The target is a BON domain-containing protein from Nitrosomonas sp.

Target sequence: MVITTKVHEAILDESSLRPFDINVRTTKGVVELSGLVNSRDDMYKAIAIARSVSGIKFIKNDQRIPGTGDY

Starting minibinder sequence: SNFNSGGGNLAKLSDKEIERLIKIYLKTLRKEYGLSDKSVDLIFQLVLSTVMEKKYMKIPVTLSTFEEILQEVVNFVLEEEAEQ

This is the structural model for those sequences.
């Protein structure tokens, strides 16, 4: 199973993250997470879930919180 | 946790201290290895993301932990530049 698919499925299994439609891309062992979430706690949770998938070297966080310009 | 009798400088680093340390190390590494702007930015972003993971997992980021993270990211990025 491709790393991208495993990470995406793991995020969708977390019910609190499912509404955010978080996008996942993987290039040479770096997983990039993007999309709009409501809080930094949501960002951190998605990152930690992605890390649980084997074969990932690093995670690049490009998630955003709407209305603030913050991540 | 901290004890008065020993342990050296194992205190948790703040987010601002971590950003400052990354910049200091990258300035030296950029000159020594001739890193591109893209590689410097990637190192910065990957170290920050890894620190965020540690914080969510409630793993303290001390100077030694920071240095391990930085070493791994730098090694990865240098390998990527060599293949480009």
């Amino acid at each position: 199973m491709v790393i991208t698919t495993k990470v995406h499925e793991a995020i969708l299994d977390e019910s609190s993250l499912r509404p955010f439609d978080i996008n996942v891309r993987t290039t040479k062992g770096v997983v990039e997470l993007s999309g709009l979430v409501n809080s930094r706690d949501d960002m951190y949770k998605a990152i930690a879930i992605a890390r649980s998938v084997s074969g990932i070297k690093f995670i690049k966080n490009d998630q955003r919180i709407p209305g603030t310009g913050d991540y | 946790s901290n004890f008065n009798s020993g342990g050296g400088n194992l205190a948790k680093l703040s987010d601002k201290e971590i950003e400052r340390l990354i910049k200091i190390y990258l300035k030296t590494l950029r000159k020594e290895y001739g890193l591109s702007d893209k590689s410097v930015d990637l190192i910065f972003q990957l170290v920050l993301s890894t620190v965020m993971e540690k914080k969510y997992m409630k793993i303290p980021v001390t100077l030694s932990t920071f240095e391990e993270i930085l070493q791994e990211v730098v090694n990865f990025v240098l390998e990527e530049e060599a293949e480009q």

All structures here are computed, so every effect on binding is a prediction rather than a measurement.

The first variant changes methionine 52 to phenylalanine and tyrosine 56 to asparagine, both in the binder's second helix. The starting design cannot be placed reliably on the target, so the contacts of its residues are unknown. Introduced into this binder, the pair is a predicted setback for binding. The variant has no reliable placement either, and the starting design remains the incumbent, the best design so far.

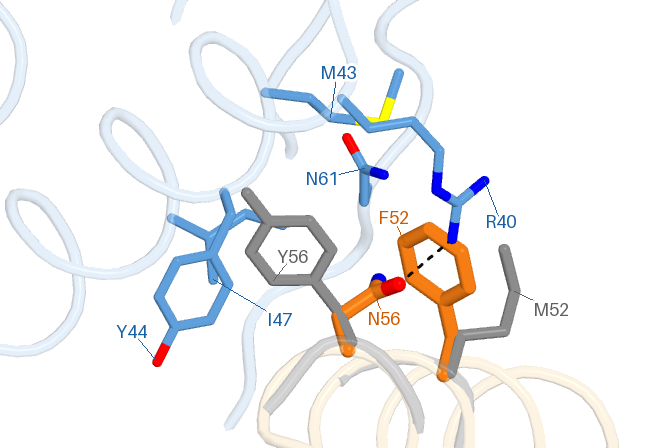
Methionine 52 to phenylalanine and tyrosine 56 to asparagine near target Arg40, Tyr44 and Ile47, with the old binder laid onto the new pose (old side chains gray, new ones orange, target residues blue). Here and below, any dashes link polar atoms that lie close in one sampled model; only those that persist from model to model count as bonds in the text.

In the same helix, the next variant changes leucine 46 to lysine and serine 49 to aspartate. The modelled complex binds less tightly than the incumbent's. Both changes add charge, which is costly to bury, but no dependable contacts are available to test that explanation.

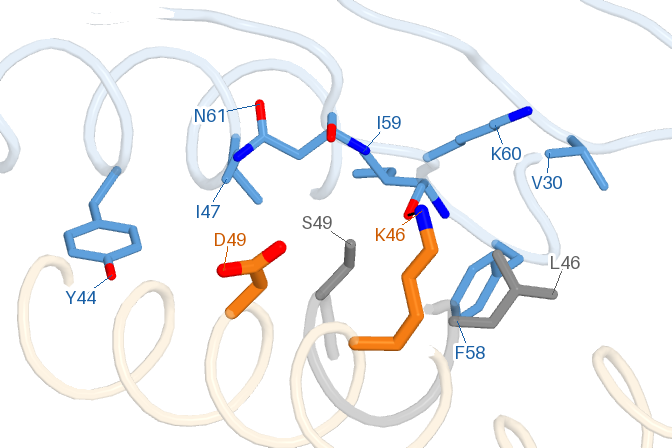
Leucine 46 to lysine and serine 49 to aspartate, with target Phe58, Ile59, Lys60 and Asn61.

Changing valine 73 to alanine, in the binder's third helix, is expected to weaken binding. Alanine offers less nonpolar surface for packing, although whether the loss matters within the binder or against the target is unresolved.

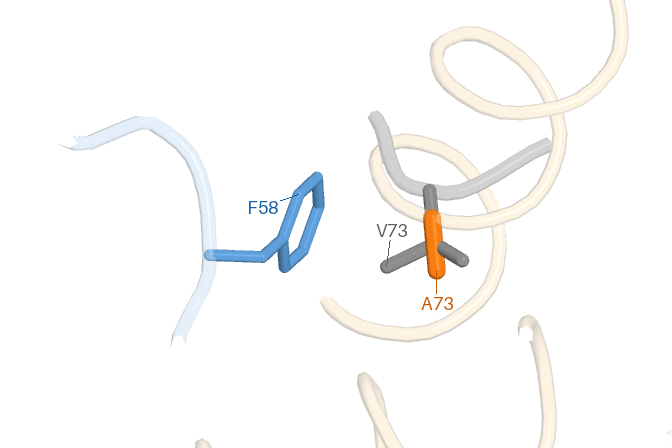
Valine 73 to alanine beside target Phe58.

Glutamate 53 to aspartate shortens a side chain in the binder's second helix while keeping its charge. Think of it as a predicted downgrade to binding. The binding geometry stays uncertain, but aspartate's shorter reach or poorer fit to a helix could be responsible.

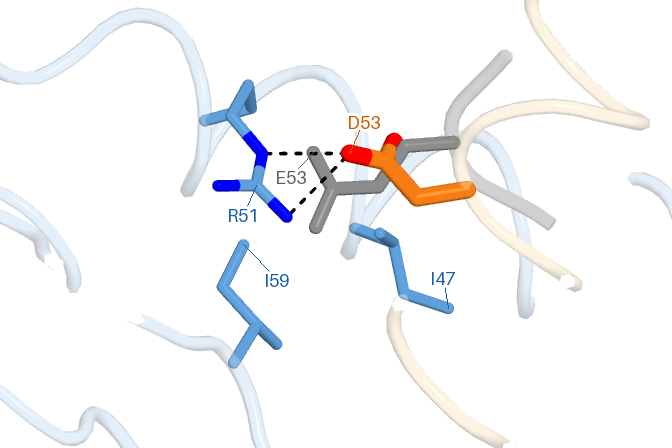
Glutamate 53 to aspartate near target Ile47, Arg51 and Ile59.

Another variant combines threonine 50 to aspartate in the second helix with phenylalanine 76 to methionine in the third. Within this binder, the combination is computed to disfavor binding to the target. The effects of adding a charge and removing a ring cannot be separated.

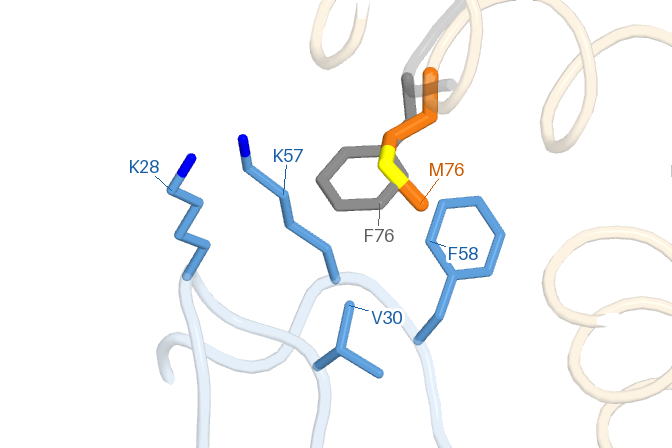
Phenylalanine 76 to methionine among target Lys28, Val30, Lys57 and Phe58.

Methionine 52 to phenylalanine returns, now with valine 73 to phenylalanine. According to the structural model, the two changes decrease binding to the target. The bulky rings may be hard to accommodate, though there is no trustworthy arrangement of the complex to confirm it.

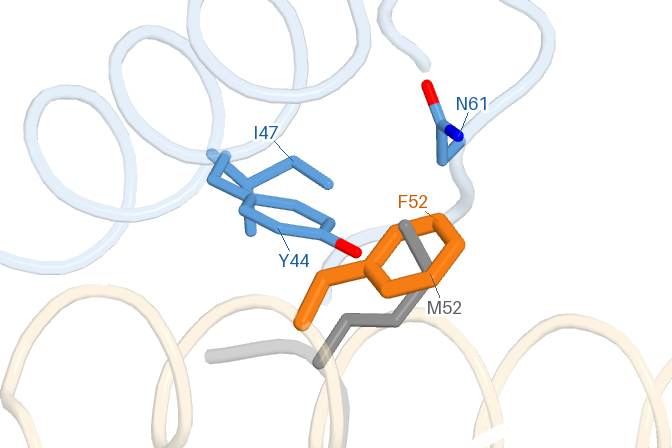
Methionine 52 to phenylalanine near target Tyr44, Ile47 and Asn61.

Glutamate 53 to glutamine and glutamate 72 to arginine remove two negative charges from the binder and add a positive one. Introduced together, they are a setback for predicted binding. A more positive surface may suit the target poorly, but the contacts remain undefined.

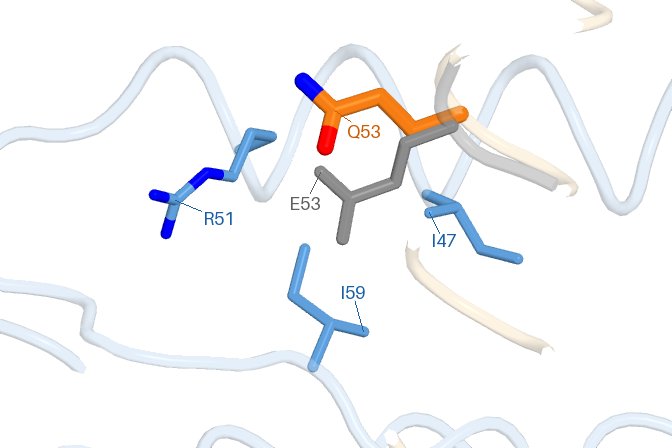
Glutamate 53 to glutamine, with target Ile47, Arg51 and Ile59.

Serine 49 to threonine adds one methyl group to the second helix of the starting design. The resulting complex is predicted to bind more tightly than the incumbent's. The binder now takes a well-defined position, with Thr49 resting against target Ile47, Ile59 and Asn61 and hydrogen bonding to the backbone of the last two, both strand residues. Serine also has a hydroxyl, so the methyl probably helps by filling space and holding that hydroxyl toward the strand. This variant becomes the incumbent.

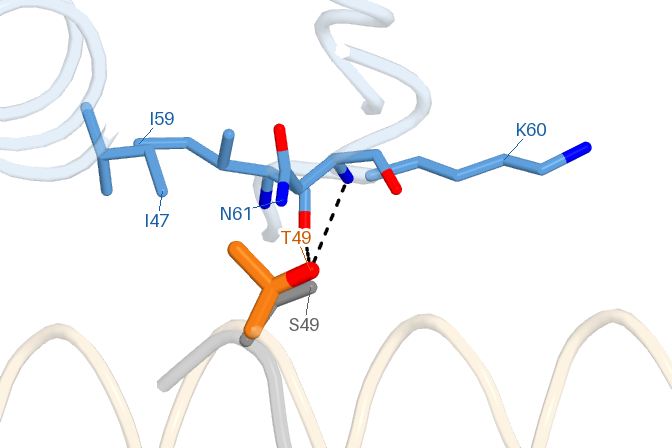
Serine 49 to threonine beside target Ile47, Ile59, Lys60 and Asn61.

Binder Tyr56 lies against Tyr44 and Ala48 on a target helix. Changing tyrosine 56 to phenylalanine is expected to leave binding about as it is. Phenylalanine touches the same two residues, suggesting that the ring supplies the contact and the hydroxyl adds little here. The incumbent keeps its tyrosine.

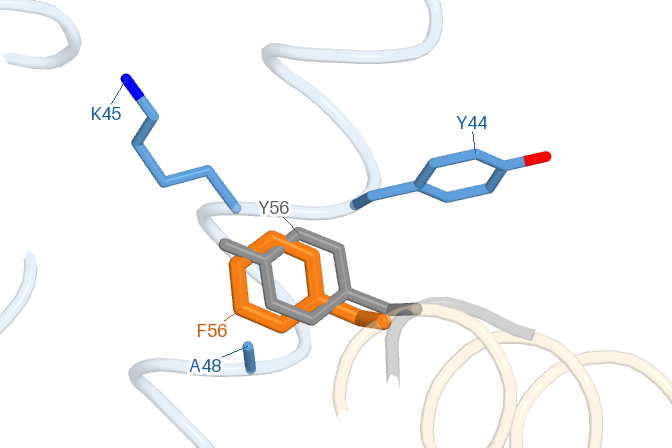
Tyrosine 56 to phenylalanine near target Tyr44, Lys45 and Ala48.

The next variant pairs tyrosine 56 to phenylalanine with leucine 46 to methionine. Binder Leu46 sits against the target's strand residues Phe58 and Lys60. Think of this pair as a large downgrade to modelled binding. The binder no longer has a reliable placement. Since the change at 56 is neutral alone, suspicion falls on Met46, whose flexible, unbranched chain may fit the strand less well than leucine.

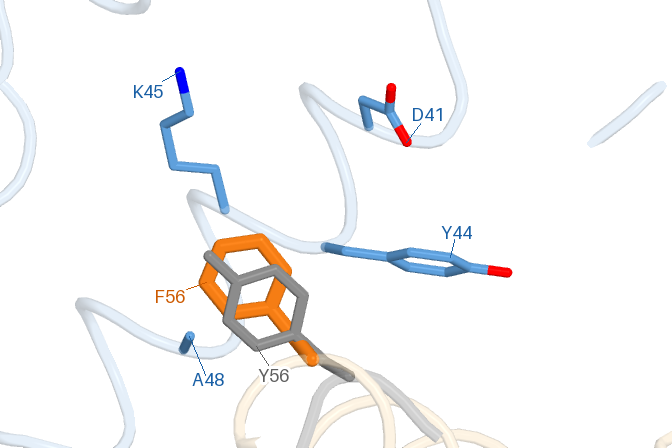
Tyrosine 56 to phenylalanine, with target Asp41, Tyr44, Lys45 and Ala48.

Leucine 42 to tyrosine and threonine 50 to tyrosine enlarge two second-helix residues that only graze target Lys60 and Phe58, respectively. Within the binding region, these changes are predicted to favor binding strongly, and both are carried forward. Tyr42 lies against Lys60, plausibly covering the lysine's hydrocarbon stem with its ring, while Tyr50 just brushes target Arg51.

Contacts also shift elsewhere. Binder Asp15 gains a salt bridge to target Arg40, and binder Tyr56 trades target Ala48 for Asp41. Binder Met52 leaves target Ile47, and binder Lys54 approaches the like charge of Arg51. The gain may reflect this wider adjustment, and neither tyrosine can take sole credit.

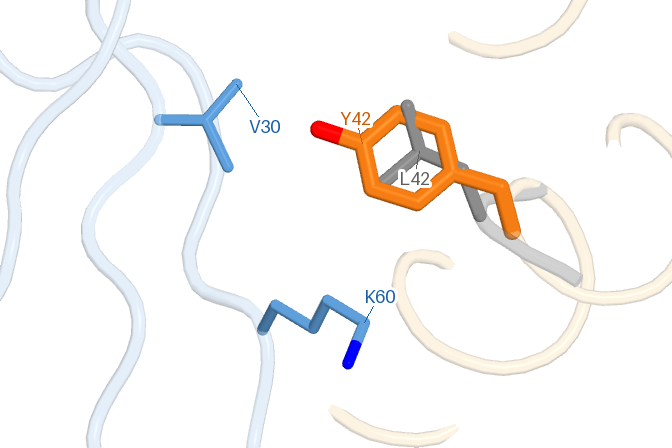
Leucine 42 to tyrosine near target Val30 and Lys60.

Next come tyrosine 56 to proline and glutamate 83 to lysine. Tyr56 contacts target Asp41 and Tyr44, and Glu83, in the third helix, forms a salt bridge with target Lys28. Introduced into this binder, the changes are a major setback for predicted binding, and the complex loses its defined geometry. Either could be responsible: proline tends to disrupt a helix, and lysine puts a positive charge where Lys28 had a negative partner.

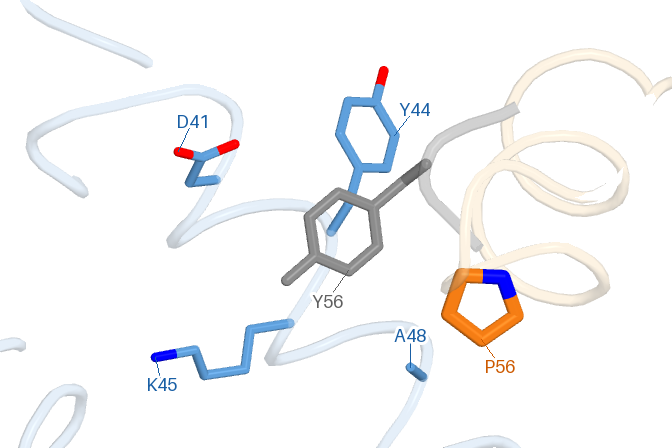
Tyrosine 56 to proline near target Asp41 and Tyr44, with the variant laid onto the earlier design's pose.

Tyrosine 56 to histidine places a smaller, polar ring at the same contact with target Asp41 and Tyr44. The computed complex binds about as tightly as the incumbent's. His56 keeps both neighbors, reaches target Arg40 and hydrogen bonds to Asp41. The added polar contact may only repay the cost of displacing water, and the change is not kept.

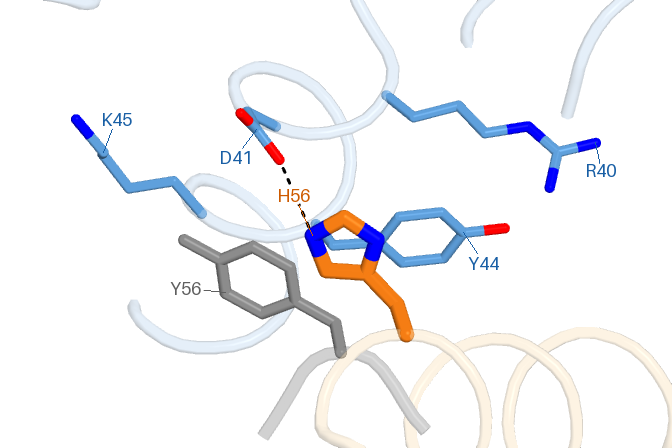
Tyrosine 56 to histidine among target Arg40, Asp41, Tyr44 and Lys45.

The following variant changes glutamate 53 to leucine and glutamate 72 to phenylalanine. Glu53 lies against target Ile47 and Arg51 and forms a salt bridge with the arginine, whereas Glu72 only skims target Phe58. The pair is expected to weaken binding greatly, and no dependable placement survives. Loss of the salt bridge is a plausible cause, though it is not isolated here. A need for both charge and reach at 53 would also fit the earlier aspartate and glutamine variants.

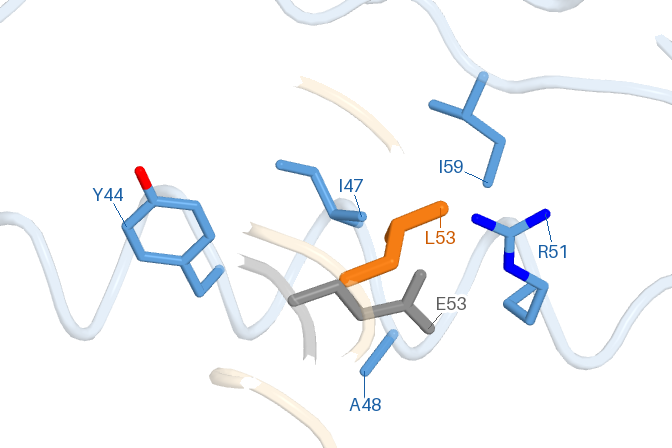
Glutamate 53 to leucine near target Tyr44, Ile47 and Arg51, with the variant laid onto the earlier design's pose.

Threonine 49 to valine is tried with phenylalanine 76 to valine. Thr49 touches target Ile47, Ile59 and Asn61 and hydrogen bonds to the Asn61 backbone, while Phe76 covers target Val30 and Phe58. Think of the combination as a steep downgrade to predicted binding. The new contacts cannot be assigned. Valine has threonine's shape without its hydroxyl and is much smaller than phenylalanine, so a lost hydrogen bond, lost packing or both may explain the result.

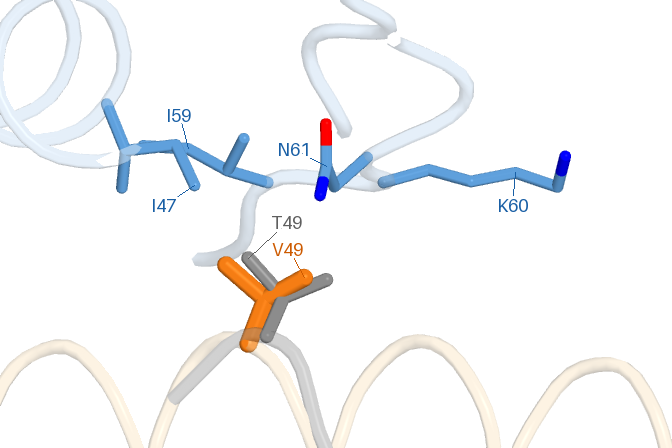
Threonine 49 to valine beside target Ile47, Ile59, Lys60 and Asn61.

Another variant changes methionine 57 to phenylalanine and threonine 65 to glutamate. Met57, in the second helix, scarcely reaches target Ala48, and Thr65, in the third, has no lasting target contact. Together the changes favor binding in the model, and the variant becomes the incumbent. Phe57 settles against target Tyr44 and Ala48, while Glu65 finds no steady partner on the target. Binder Glu53 also gains contact with Tyr44, binder Thr49 loses target Ile47, and binder Lys54 is no longer close to target Arg51. Fuller packing and less repulsion are likely reasons, but a contribution from Glu65 cannot be excluded.

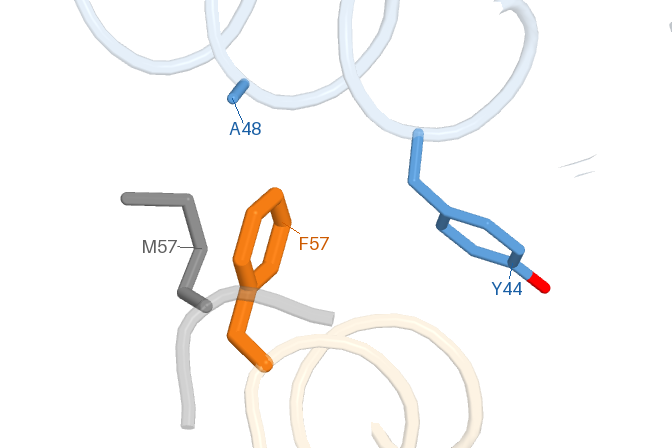
Methionine 57 to phenylalanine, with target Tyr44 and Ala48.

Isoleucine 59 to lysine alters a binder loop residue that makes no persistent contact with the target. In this location, the change has a roughly neutral influence on predicted binding. The lysine does not engage the target either, which probably explains the result, and the incumbent stands.

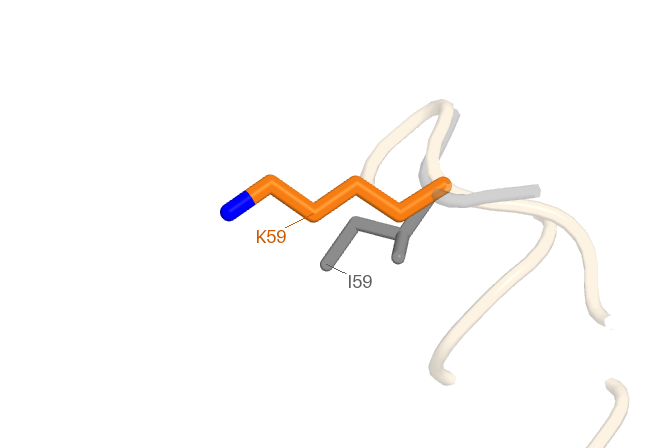
Isoleucine 59 to lysine in the binder, with no target residue near enough to draw.

Leucine 21 to phenylalanine is combined with tyrosine 56 to histidine. Leu21, in the first helix, has no steady target contact, while the incumbent's Tyr56 now touches target Arg40, Asp41 and Tyr44 and hydrogen bonds to Asp41. According to the structural model, the pair leaves binding essentially unaffected. His56 reproduces the tyrosine's contacts and Phe21 stays out of the interface. Binder Thr49 regains target Ile47 as binder Glu53 loses target Tyr44, apparently an even exchange. Neither change is kept.

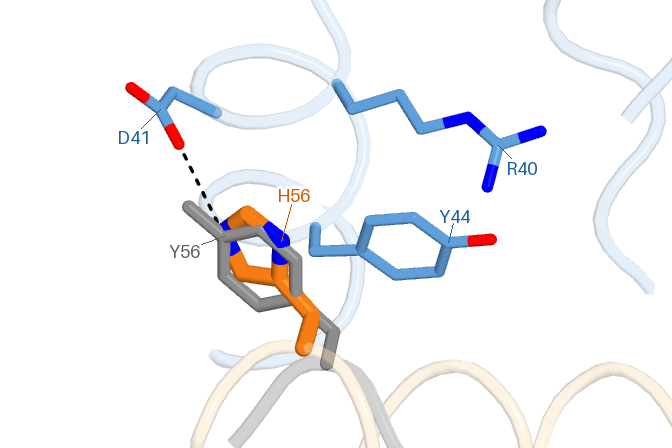
Tyrosine 56 to histidine beside target Arg40, Asp41 and Tyr44.

The best design overall carries leucine 42 to tyrosine, serine 49 to threonine, threonine 50 to tyrosine, methionine 57 to phenylalanine and threonine 65 to glutamate. Its interface is modelled with confidence, and it is predicted to bind far better than the starting design.

Final sequence: SNFNSGGGNLAKLSDKEIERLIKIYLKTLRKEYGLSDKSVDYIFQLVLTYVMEKKYFKIPVTLSEFEEILQEVVNFVLEEEAEQ

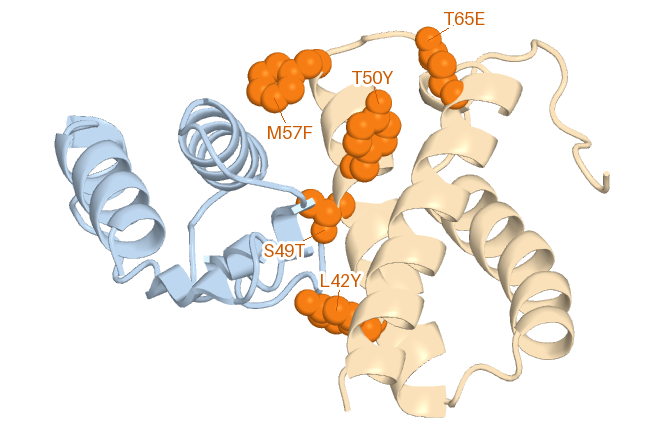
The whole final complex, with the target pale blue, the binder pale orange and the side chains that differ from the start as orange spheres.

The predictions favor a binder that covers the target's strands with nonpolar side chains and hydrogen bonds to their backbone. Threonine is preferred at binder position 49, facing target Ile59 and Asn61, and is the only change that improves predicted binding when tried alone. Binder Leu46, Ile69, Val73 and Phe76 gather around target Phe58, where branched or aromatic side chains appear to suit. Binder Tyr42 lies on target Lys60 and is favored in combination with Tyr50.

Against the target helix bearing Tyr44, the predictions favor rings. Tyrosine at binder position 56 can give way to phenylalanine or histidine with little effect, and phenylalanine at 57 is favored in company with Glu65. Acidic residues complete the interface, with binder Asp15, Glu53 and Glu83 meeting target Arg40, Arg51 and Lys28, respectively.

The predictions argue against shortening binder Glu53 or Val73. On the less direct evidence of paired changes, they also discourage removing the negative charge at 53 or 83, replacing Leu46 with methionine or lysine, putting valine or aspartate at 49, and giving up the ring at 56 or 76.